The target is a PadR family transcriptional regulator from Tsukamurella.

Target sequence: MARERALTPLAIAALALLTERDMHPYEMFTTMTERREDLVVKLRAGSLYHAVNRLAEDGSVVEAGTDRDGNRPERTRYAITEAGRERLQDTVAGLIAEPGEEYPSFPLAVSEAHNLDRDRVRELFTARLARLDADVAAIRAGHARALEHAAEVHLLDLDYLIAMRTAEADWLRRTVERLDDETLEWKATCHDE

Starting binder sequence: SDDDDDDERELARLKRRLAEVWREADNEGENEELDEEIDELHYRIVELDPDGIEEFLSELRAA

Predicted complex (target, then binder):
Amino acid sequence: MARERALTPLAIAALALLTERDMHPYEMFTTMTERREDLVVKLRAGSLYHAVNRLAEDGSVVEAGTDRDGNRPERTRYAITEAGRERLQDTVAGLIAEPGEEYPSFPLAVSEAHNLDRDRVRELFTARLARLDADVAAIRAGHARALEHAAEVHLLDLDYLIAMRTAEADWLRRTVERLDDETLEWKATCHDE
Amino acid sequence: SDDDDDDERELARLKRRLAEVWREADNEGENEELDEEIDELHYRIVELDPDGIEEFLSELRAA
């Protein structure tokens, strides 16, 4: 029995594109970039080529032919198989159903922020908030443009990212206010030895 | 001609290294360090032989 490895995030993204049409890996990378899939997976061209070749080795995709594009050498086009479609569906369902253990660094930093002076934390949180507000604005603009050409159901990732990053920004805003008005007790001073 | 020989030697070295890292990555799941090295080698090879990378990757897959 052939051994099946877990799909990497990049392999999932590649399979998902191939449900739409047959593609060369170069087309997959370009499409992922245009759709800002870098927001949900780490895009690296070499890694994408590797991921597609692993998918071919395990039967999730097959070569659908090669094309010669002008002065370029032959390019291998890939097609998803029935097995690949099932694997994609099972993997996506599993990721939704089973929360993974994720340990993002910001919650840890928040839990230890009391090791810094109040003014320093206020400064750092304010700077983070400004970056986050800028990021949200950029994602909102891209989401609005994408809605001109795609159904809302295909843009749920951007909608989710906006919602989650907005919630963090709101928390930062409230916390900075409490640092500014000193309603949040802070014991960063060493007066009590 | 000497410059062409140097490029051919460097290209061969890069391809050998990519083949090694490629096989190592096949045996492991997600690995950030291997993914970064694959990506770096990919672009360095493209710099020296922009038209040959896909044929080389196809040869790696067939082996």
């Amino acid at each position: 029995m052939a051994r099946e490895r877990a799909l990497t995030p990049l392999a999932i993204a590649a399979l998902a594109l191939l449900t739409e049409r047959d593609m060369h890996p170069y087309e997959m990378f370009t499409t992922m970039t245009e759709r800002r899939e870098d927001l949900v997976v780490k895009l690296r061209a070499g890694s994408l080529y590797h991921a597609v070749n692993r998918l071919a080795e395990d039967g999730s995709v097959v070569e659908a032919g090669t094309d010669r594009d002008g002065n370029r050498p032959e390019r291998t086009r890939y097609a998803i198989t029935e097995a690949g479609r099932e694997r994609l569906q099972d993997t996506v369902a599993g990721l939704i159903a089973e929360p993974g253990e994720e340990y993002p660094s910001f919650p840890l930093a928040v839990s230890e922020a009391h090791n810094l002076d109040r003014d320093r934390v206020r400064e750092l949180f304010t700077a983070r908030l400004a970056r986050l507000d800028a990021d949200v604005a950029a994602i909102r603009a891209g989401h609005a443009r994408a809605l001109e050409h795609a159904a809302e159901v295909h843009l749920l990732d951007l909608d989710y990212l906006i919602a989650m990053r907005t919630a963090e920004a709101d928390w930062l805003r409230r916390t900075v206010e409490r640092l500014d008005d000193e309603t949040l007790e802070w014991k960063a001073t060493c007066h009590d030895e | 001609s000497d410059d062409d020989d140097d490029d051919e030697r460097e290209l061969a070295r890069l391809k050998r290294r990519l083949a090694e890292v490629w096989r190592e990555a096949d045996n492991e799941g997600e690995n950030e360090e291997l993914d970064e090295e694959i990506d770096e080698l990919h672009y360095r090879i493209v710099e020296l032989d922009p038209d040959g990378i896909e044929e080389f990757l196809s040869e790696l897959r067939a082996a």

All structures here are models, and every effect on binding is a computed estimate that no experiment has tested.

## Mutant 1

Together, G29Q, D35N, E36F and D39E are predicted to impair binding. The mutant cannot be placed reliably on the target, so only the old contacts offer clues. On binder helix 2, E36 forms a salt bridge with target R44, which phenylalanine cannot do, while D39 hydrogen-bonds to the backbone of target A45 and G46, where a longer glutamate may fit poorly. No single mutation can be blamed, and the starting design remains the baseline.

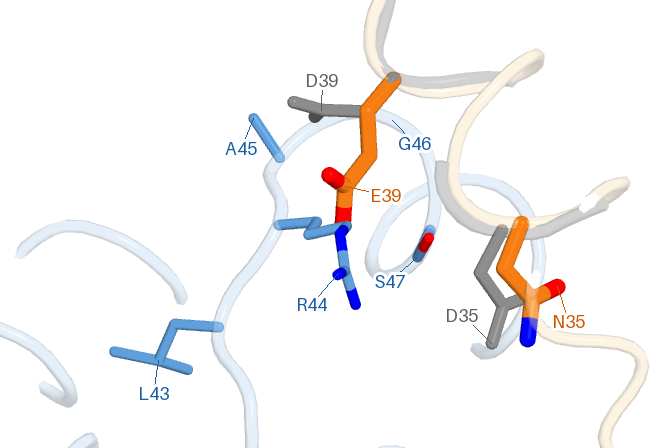
D39E and D35N, overlaid on the baseline pose near target R44, A45, G46 and S47, with old side chains gray, new ones orange and target residues blue. These views use one predicted model apiece and draw its polar contacts as dashes; some don't hold up in repeat predictions, and the text doesn't count them.

## Mutant 2

H42Y is predicted to improve binding. The histidine on binder helix 2 lies against target G46 and Y49; tyrosine keeps those contacts and extends to A45. Alanine and glycine leave the target helix fairly exposed, and the larger ring probably covers it better. Binder W22 also gains a backbone hydrogen bond with target H50, while binder D51 leaves target P73. H42Y joins the baseline.

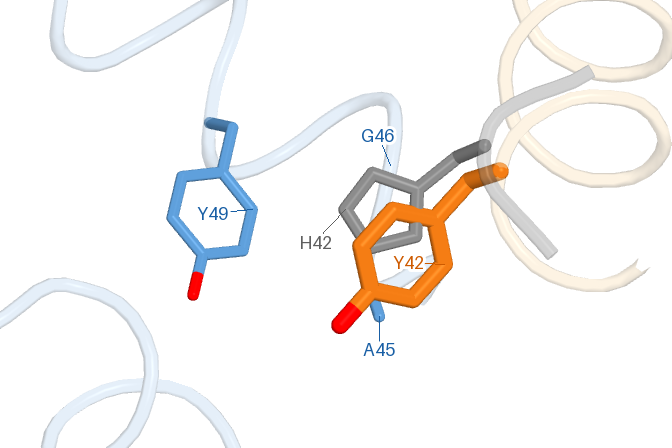
H42Y beside target A45, G46 and Y49.

## Mutant 3

With E32Q, predicted binding is weaker. E32, on binder helix 2, forms salt bridges with target K42 and R44. Glutamine still touches K42 and hydrogen-bonds to it, but the ionic pairing is gone. Since the side chains are nearly the same size, the negative charge is likely what matters beside this basic loop. E32 stays.

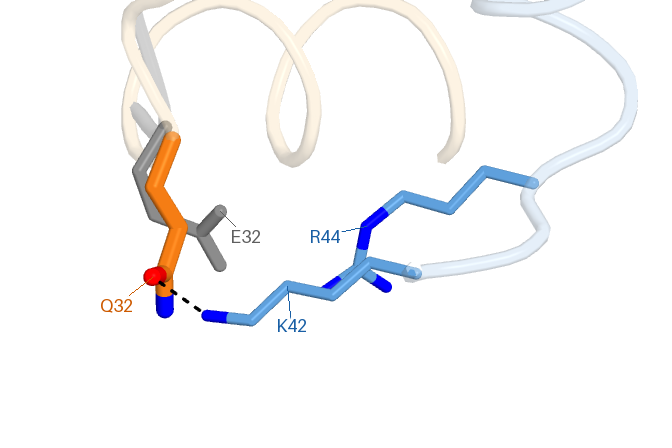
E32Q with target K42 and R44.

## Mutant 4

Computed binding goes up with D35L and I38M, both on binder helix 2. Leucine gives up the aspartate's backbone hydrogen bond with target S47 but rests against S47 and R44. Methionine keeps the isoleucine's contact with target H50 and trades G46 for S47. Binder loop residue E30 also moves onto target H50 and R54. Better packing may explain the gain, though the mutations cannot be separated. Both are carried forward.

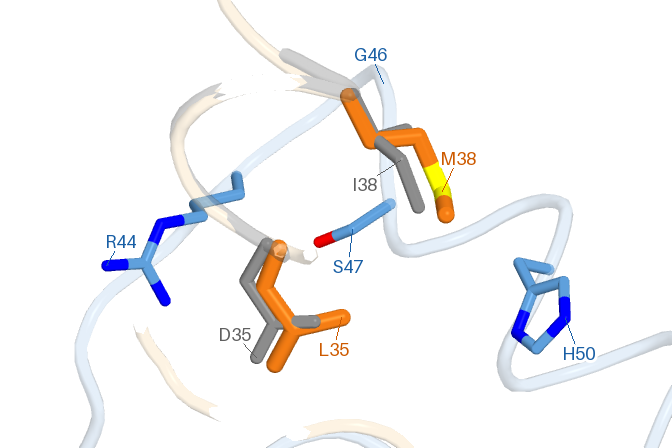
I38M and D35L among target R44, G46, S47 and H50.

## Mutant 5

L57W is predicted to be harmful. The leucine on binder helix 3 sits against target Y49, and tryptophan keeps that contact while reaching G46. The contacts alone do not explain the loss, although the bulky indole may crowd a surface that binder Y42 already covers. The baseline keeps L57.

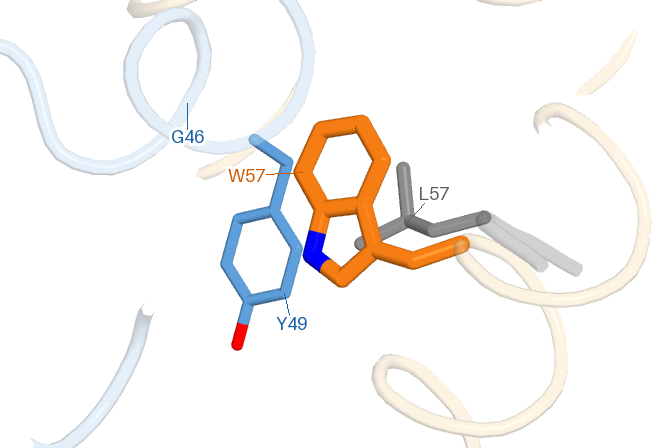
L57W next to target G46 and Y49.

## Mutant 6

Predicted binding is stronger with L60Y. The leucine on binder helix 3 has no lasting contact with the target, and tyrosine only grazes target N53 and E57, so the benefit may be indirect. Elsewhere, binder D26 gains a salt bridge with target R54 and a backbone hydrogen bond with R5, and binder I53 meets target Y49, although some contacts with target H50 lapse. The baseline takes on L60Y.

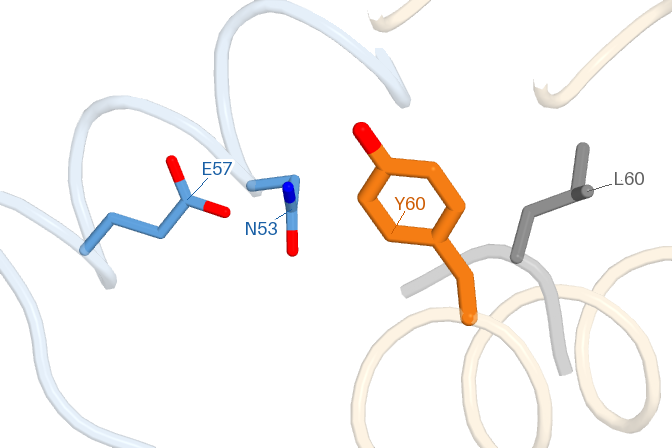
L60Y near target N53 and E57.

## Mutant 7

E54K lowers computed binding. From binder helix 3, E54 hydrogen-bonds to target H24 and T76, including the T76 backbone, and lies along R75. Lysine holds none of these contacts, plausibly because it cannot accept hydrogen bonds and brings a positive charge toward an arginine. A new salt bridge between binder E30 and target R54 does not make up the difference, and E54 is retained.

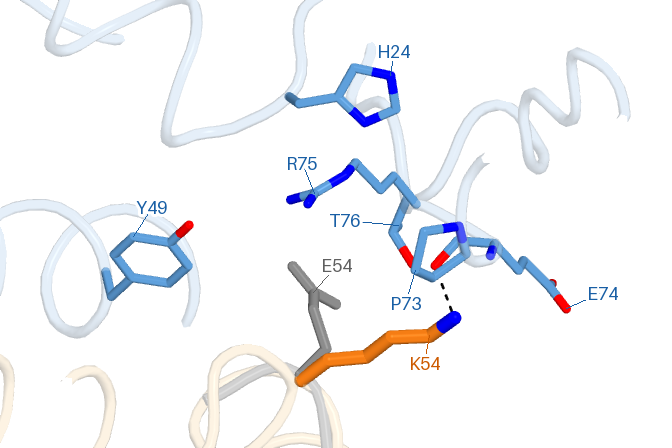
E54K with target H24, R75, T76 and their neighbors.

## Mutant 8

The combination D26E, E30W, E32Q and Y42I is predicted to impair binding severely, and the model finds no dependable binding position. Each replaced residue has a role in the baseline: binder D26 and E30 hydrogen-bond to target H50, D26 pairs with target R54, E32 pairs with the basic loop, and Y42 covers target A45, G46 and Y49. E32Q is unfavorable even alone, and the other mutations may compound it. None is kept.

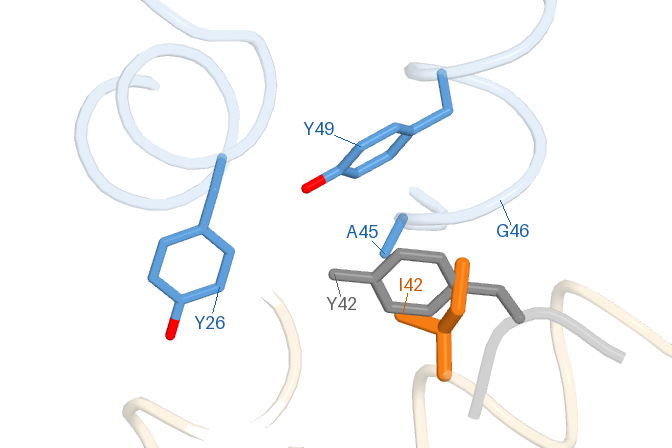
Y42I beside target Y26, A45, G46 and Y49.

## Mutant 9

With E28D, E32D, M38G and E54H, predicted binding is far weaker. Binder position 28 has little contact to lose, and D32 preserves the salt bridges to target K42 and R44. The likelier causes are G38, which abandons target H50 and may destabilize binder helix 2, and H54, which touches target P73 but loses the hydrogen bonds to H24 and T76. The baseline stands.

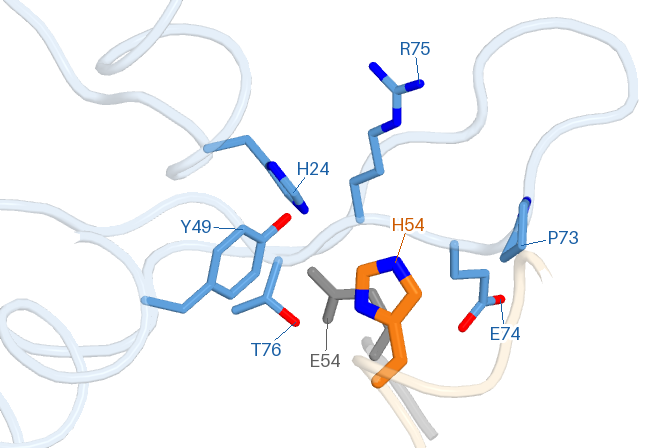
E54H near target H24, P73, R75 and T76.

## Mutant 10

Computed binding drops sharply with E32D and R61L. The shorter acid again reaches target K42 and R44. R61, near the end of binder helix 3, hydrogen-bonds to target N53 and Y78 and forms a salt bridge with E63. Leucine nestles against target Y49, N53 and Y78, with a backbone hydrogen bond to Y78, but cannot pair with E63. That loss is a plausible cause, though E32D may contribute. Neither mutation is adopted.

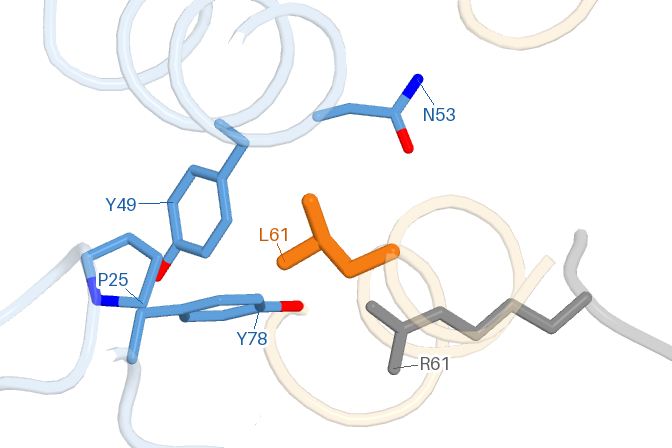
R61L near target Y49, N53 and Y78, with the baseline binder overlaid on the mutant pose.

## Mutant 11

Predicted binding is greatly reduced by W22F, E36Y, Y42H and D51A. The binder shifts on the target. On helix 1, W22 lies across target Y49, H50 and N53, whereas phenylalanine ends up over A45, G46 and Y49. Binder Y36 sits by target R72 and R75, with the salt bridge to R44 gone, and binder H42 retains only target Y49. Binder position 51 stays clear of the target either way. The larger aromatics and the acid may jointly hold the pose, and the baseline keeps them.

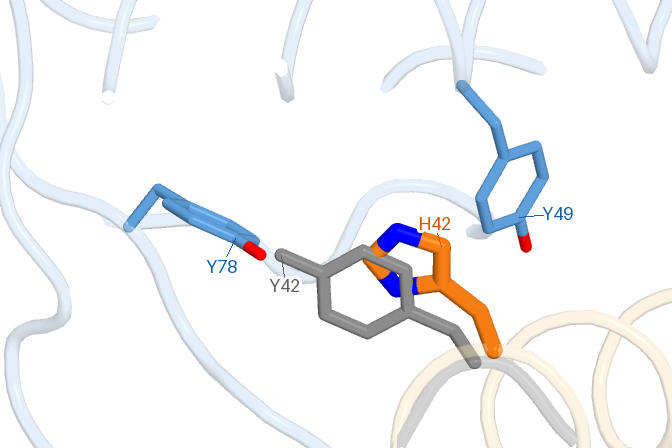
Y42H near target Y49 and Y78, with the baseline binder overlaid on the mutant pose.

## Mutant 12

D39Q with R61V is predicted to be very harmful, leaving the binder's placement uncertain. Glutamine is longer than aspartate and uncharged, so it may suit the backbone of target A45 and G46 less well. Valine cannot reproduce the polar links from binder R61 to target N53, E63 and Y78. Either change could be responsible, and both are discarded.

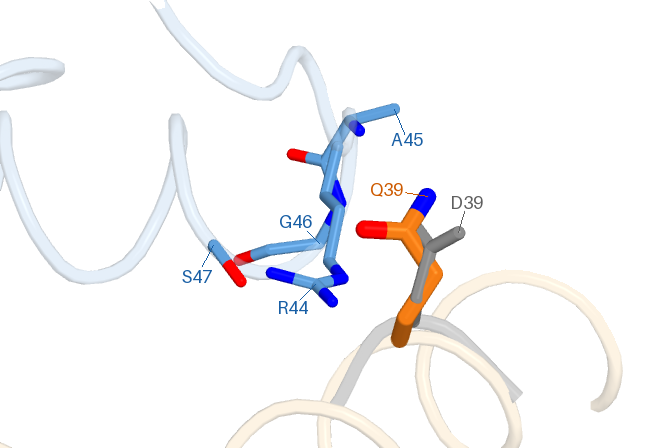
D39Q, overlaid on the baseline pose near target R44, A45, G46 and S47.

## Mutant 13

For M38V, Y43A, D51P and R61K, computed binding goes down steeply. Binder V38 touches target G46 instead of H50, A43 loses the tyrosine's faint contact with target F29 and A45, and P51 meets target P73. Binder K61 keeps the links to target E63 and Y78 but not N53, while binder D39 swaps its backbone partner A45 for S47. These modest changes may add up, but no single culprit emerges. The baseline is unchanged.

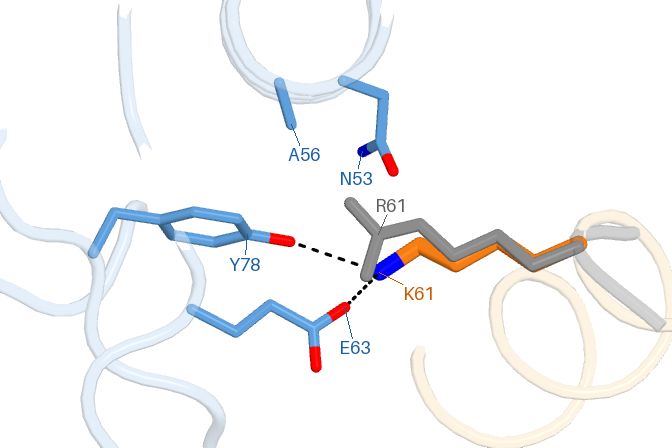
R61K among target N53, A56, E63 and Y78.

## Mutant 14

Taken together, E30T, L35D, L57V and S58A are predicted to be helpful. The restored binder D35 stays against target R44 and adds a hydrogen bond to S47. In the binder's loop, T30 gives up the hydrogen bond to target H50 and just brushes T8. On helix 3, V57 only skims target Y49, N53 and Y78, and position 58 remains out of contact. Binder E54 gains a hydrogen bond to target Y49. The new polar contacts may account for the gain, but no mutation is isolated. All four enter the baseline.

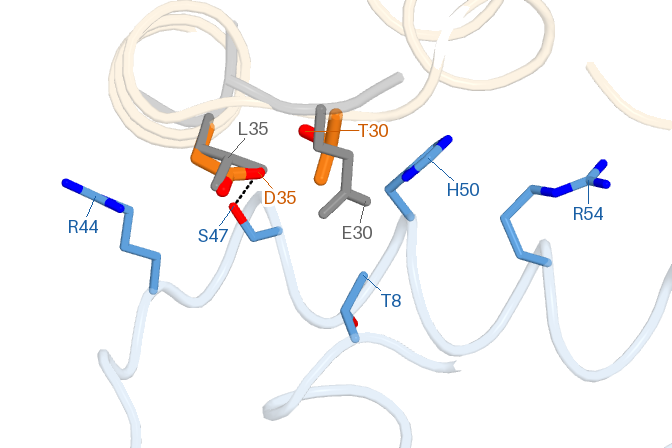
L35D and E30T with target T8, R44, S47, H50 and R54.

## Mutant 15

E28W leaves predicted binding essentially unchanged. At the end of binder helix 1, glutamate and tryptophan alike make only glancing contact with target R5, so the ring probably has little to bury. Binder D26 regains a backbone hydrogen bond with R5, to no evident benefit. E28 stays.

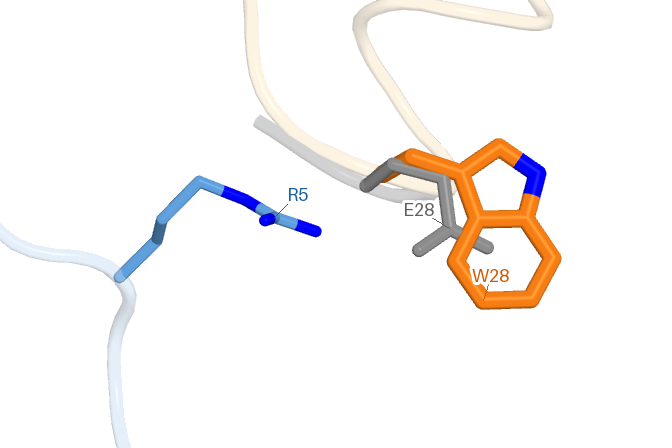
E28W beside target R5.

## Mutant 16

E32D, D35P, M38T and P50L are predicted to impair binding greatly. Binder D32 leaves target K42 and R44 for T8 and L10, P35 loses target R44 and S47, and T38 touches target G46 instead of H50. Binder L50 merely brushes target P73. Since D32 keeps its salt bridges in other mutants, the proline may be displacing it by distorting helix 2. These mutations are not kept.

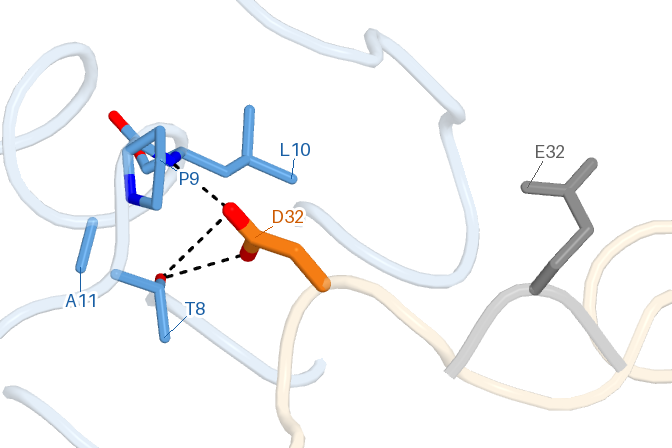
E32D near target T8, P9, L10 and A11, with the baseline binder overlaid on the mutant pose.

## The final design

Mutant 14 is the best overall, with a confidently modeled interface and predicted binding far stronger than at the start. It carries E30T, I38M, H42Y, L57V, S58A and L60Y.

Final binder sequence: SDDDDDDERELARLKRRLAEVWREADNEGTNEELDEEMDELYYRIVELDPDGIEEFVAEYRAA

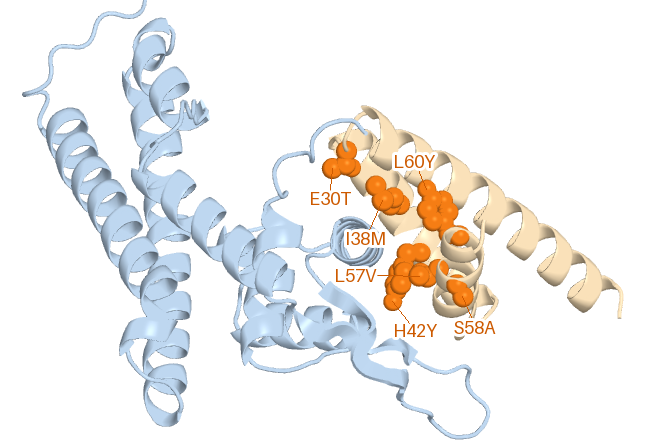
The final complex, with the target pale blue, the binder pale orange and side chains that differ from the start as orange spheres.

## What the predictions favor

The predictions favor large side chains over the target helix running from A45 to R54, with acids and an arginine around them. Binder Y42 covers target A45, G46 and Y49, binder W22 spans target Y49, H50 and N53, and binder M38 rests on target H50. Of these, only tyrosine at 42 is supported by a single mutation. Tyrosine is also favored at binder position 60, despite little direct contact.

Among the acids, the clearest preferences are binder E32, facing target K42 and R44, and binder E54, facing target H24 and R75. Binder D39 at the target's A45 and G46 backbone, E36 at target R44, D26 at target H50 and R54, and R61 at target N53, E63 and Y78 also look worth preserving, though they are changed only in combinations. Binder position 35 accommodates aspartate or leucine in improved designs.

The models argue against neutralizing binder E32, reversing the charge of E54 or placing tryptophan at 57, and more tentatively against glycine or proline in helix 2. Extra bulk at the rim, as at binder position 28, brings no predicted gain.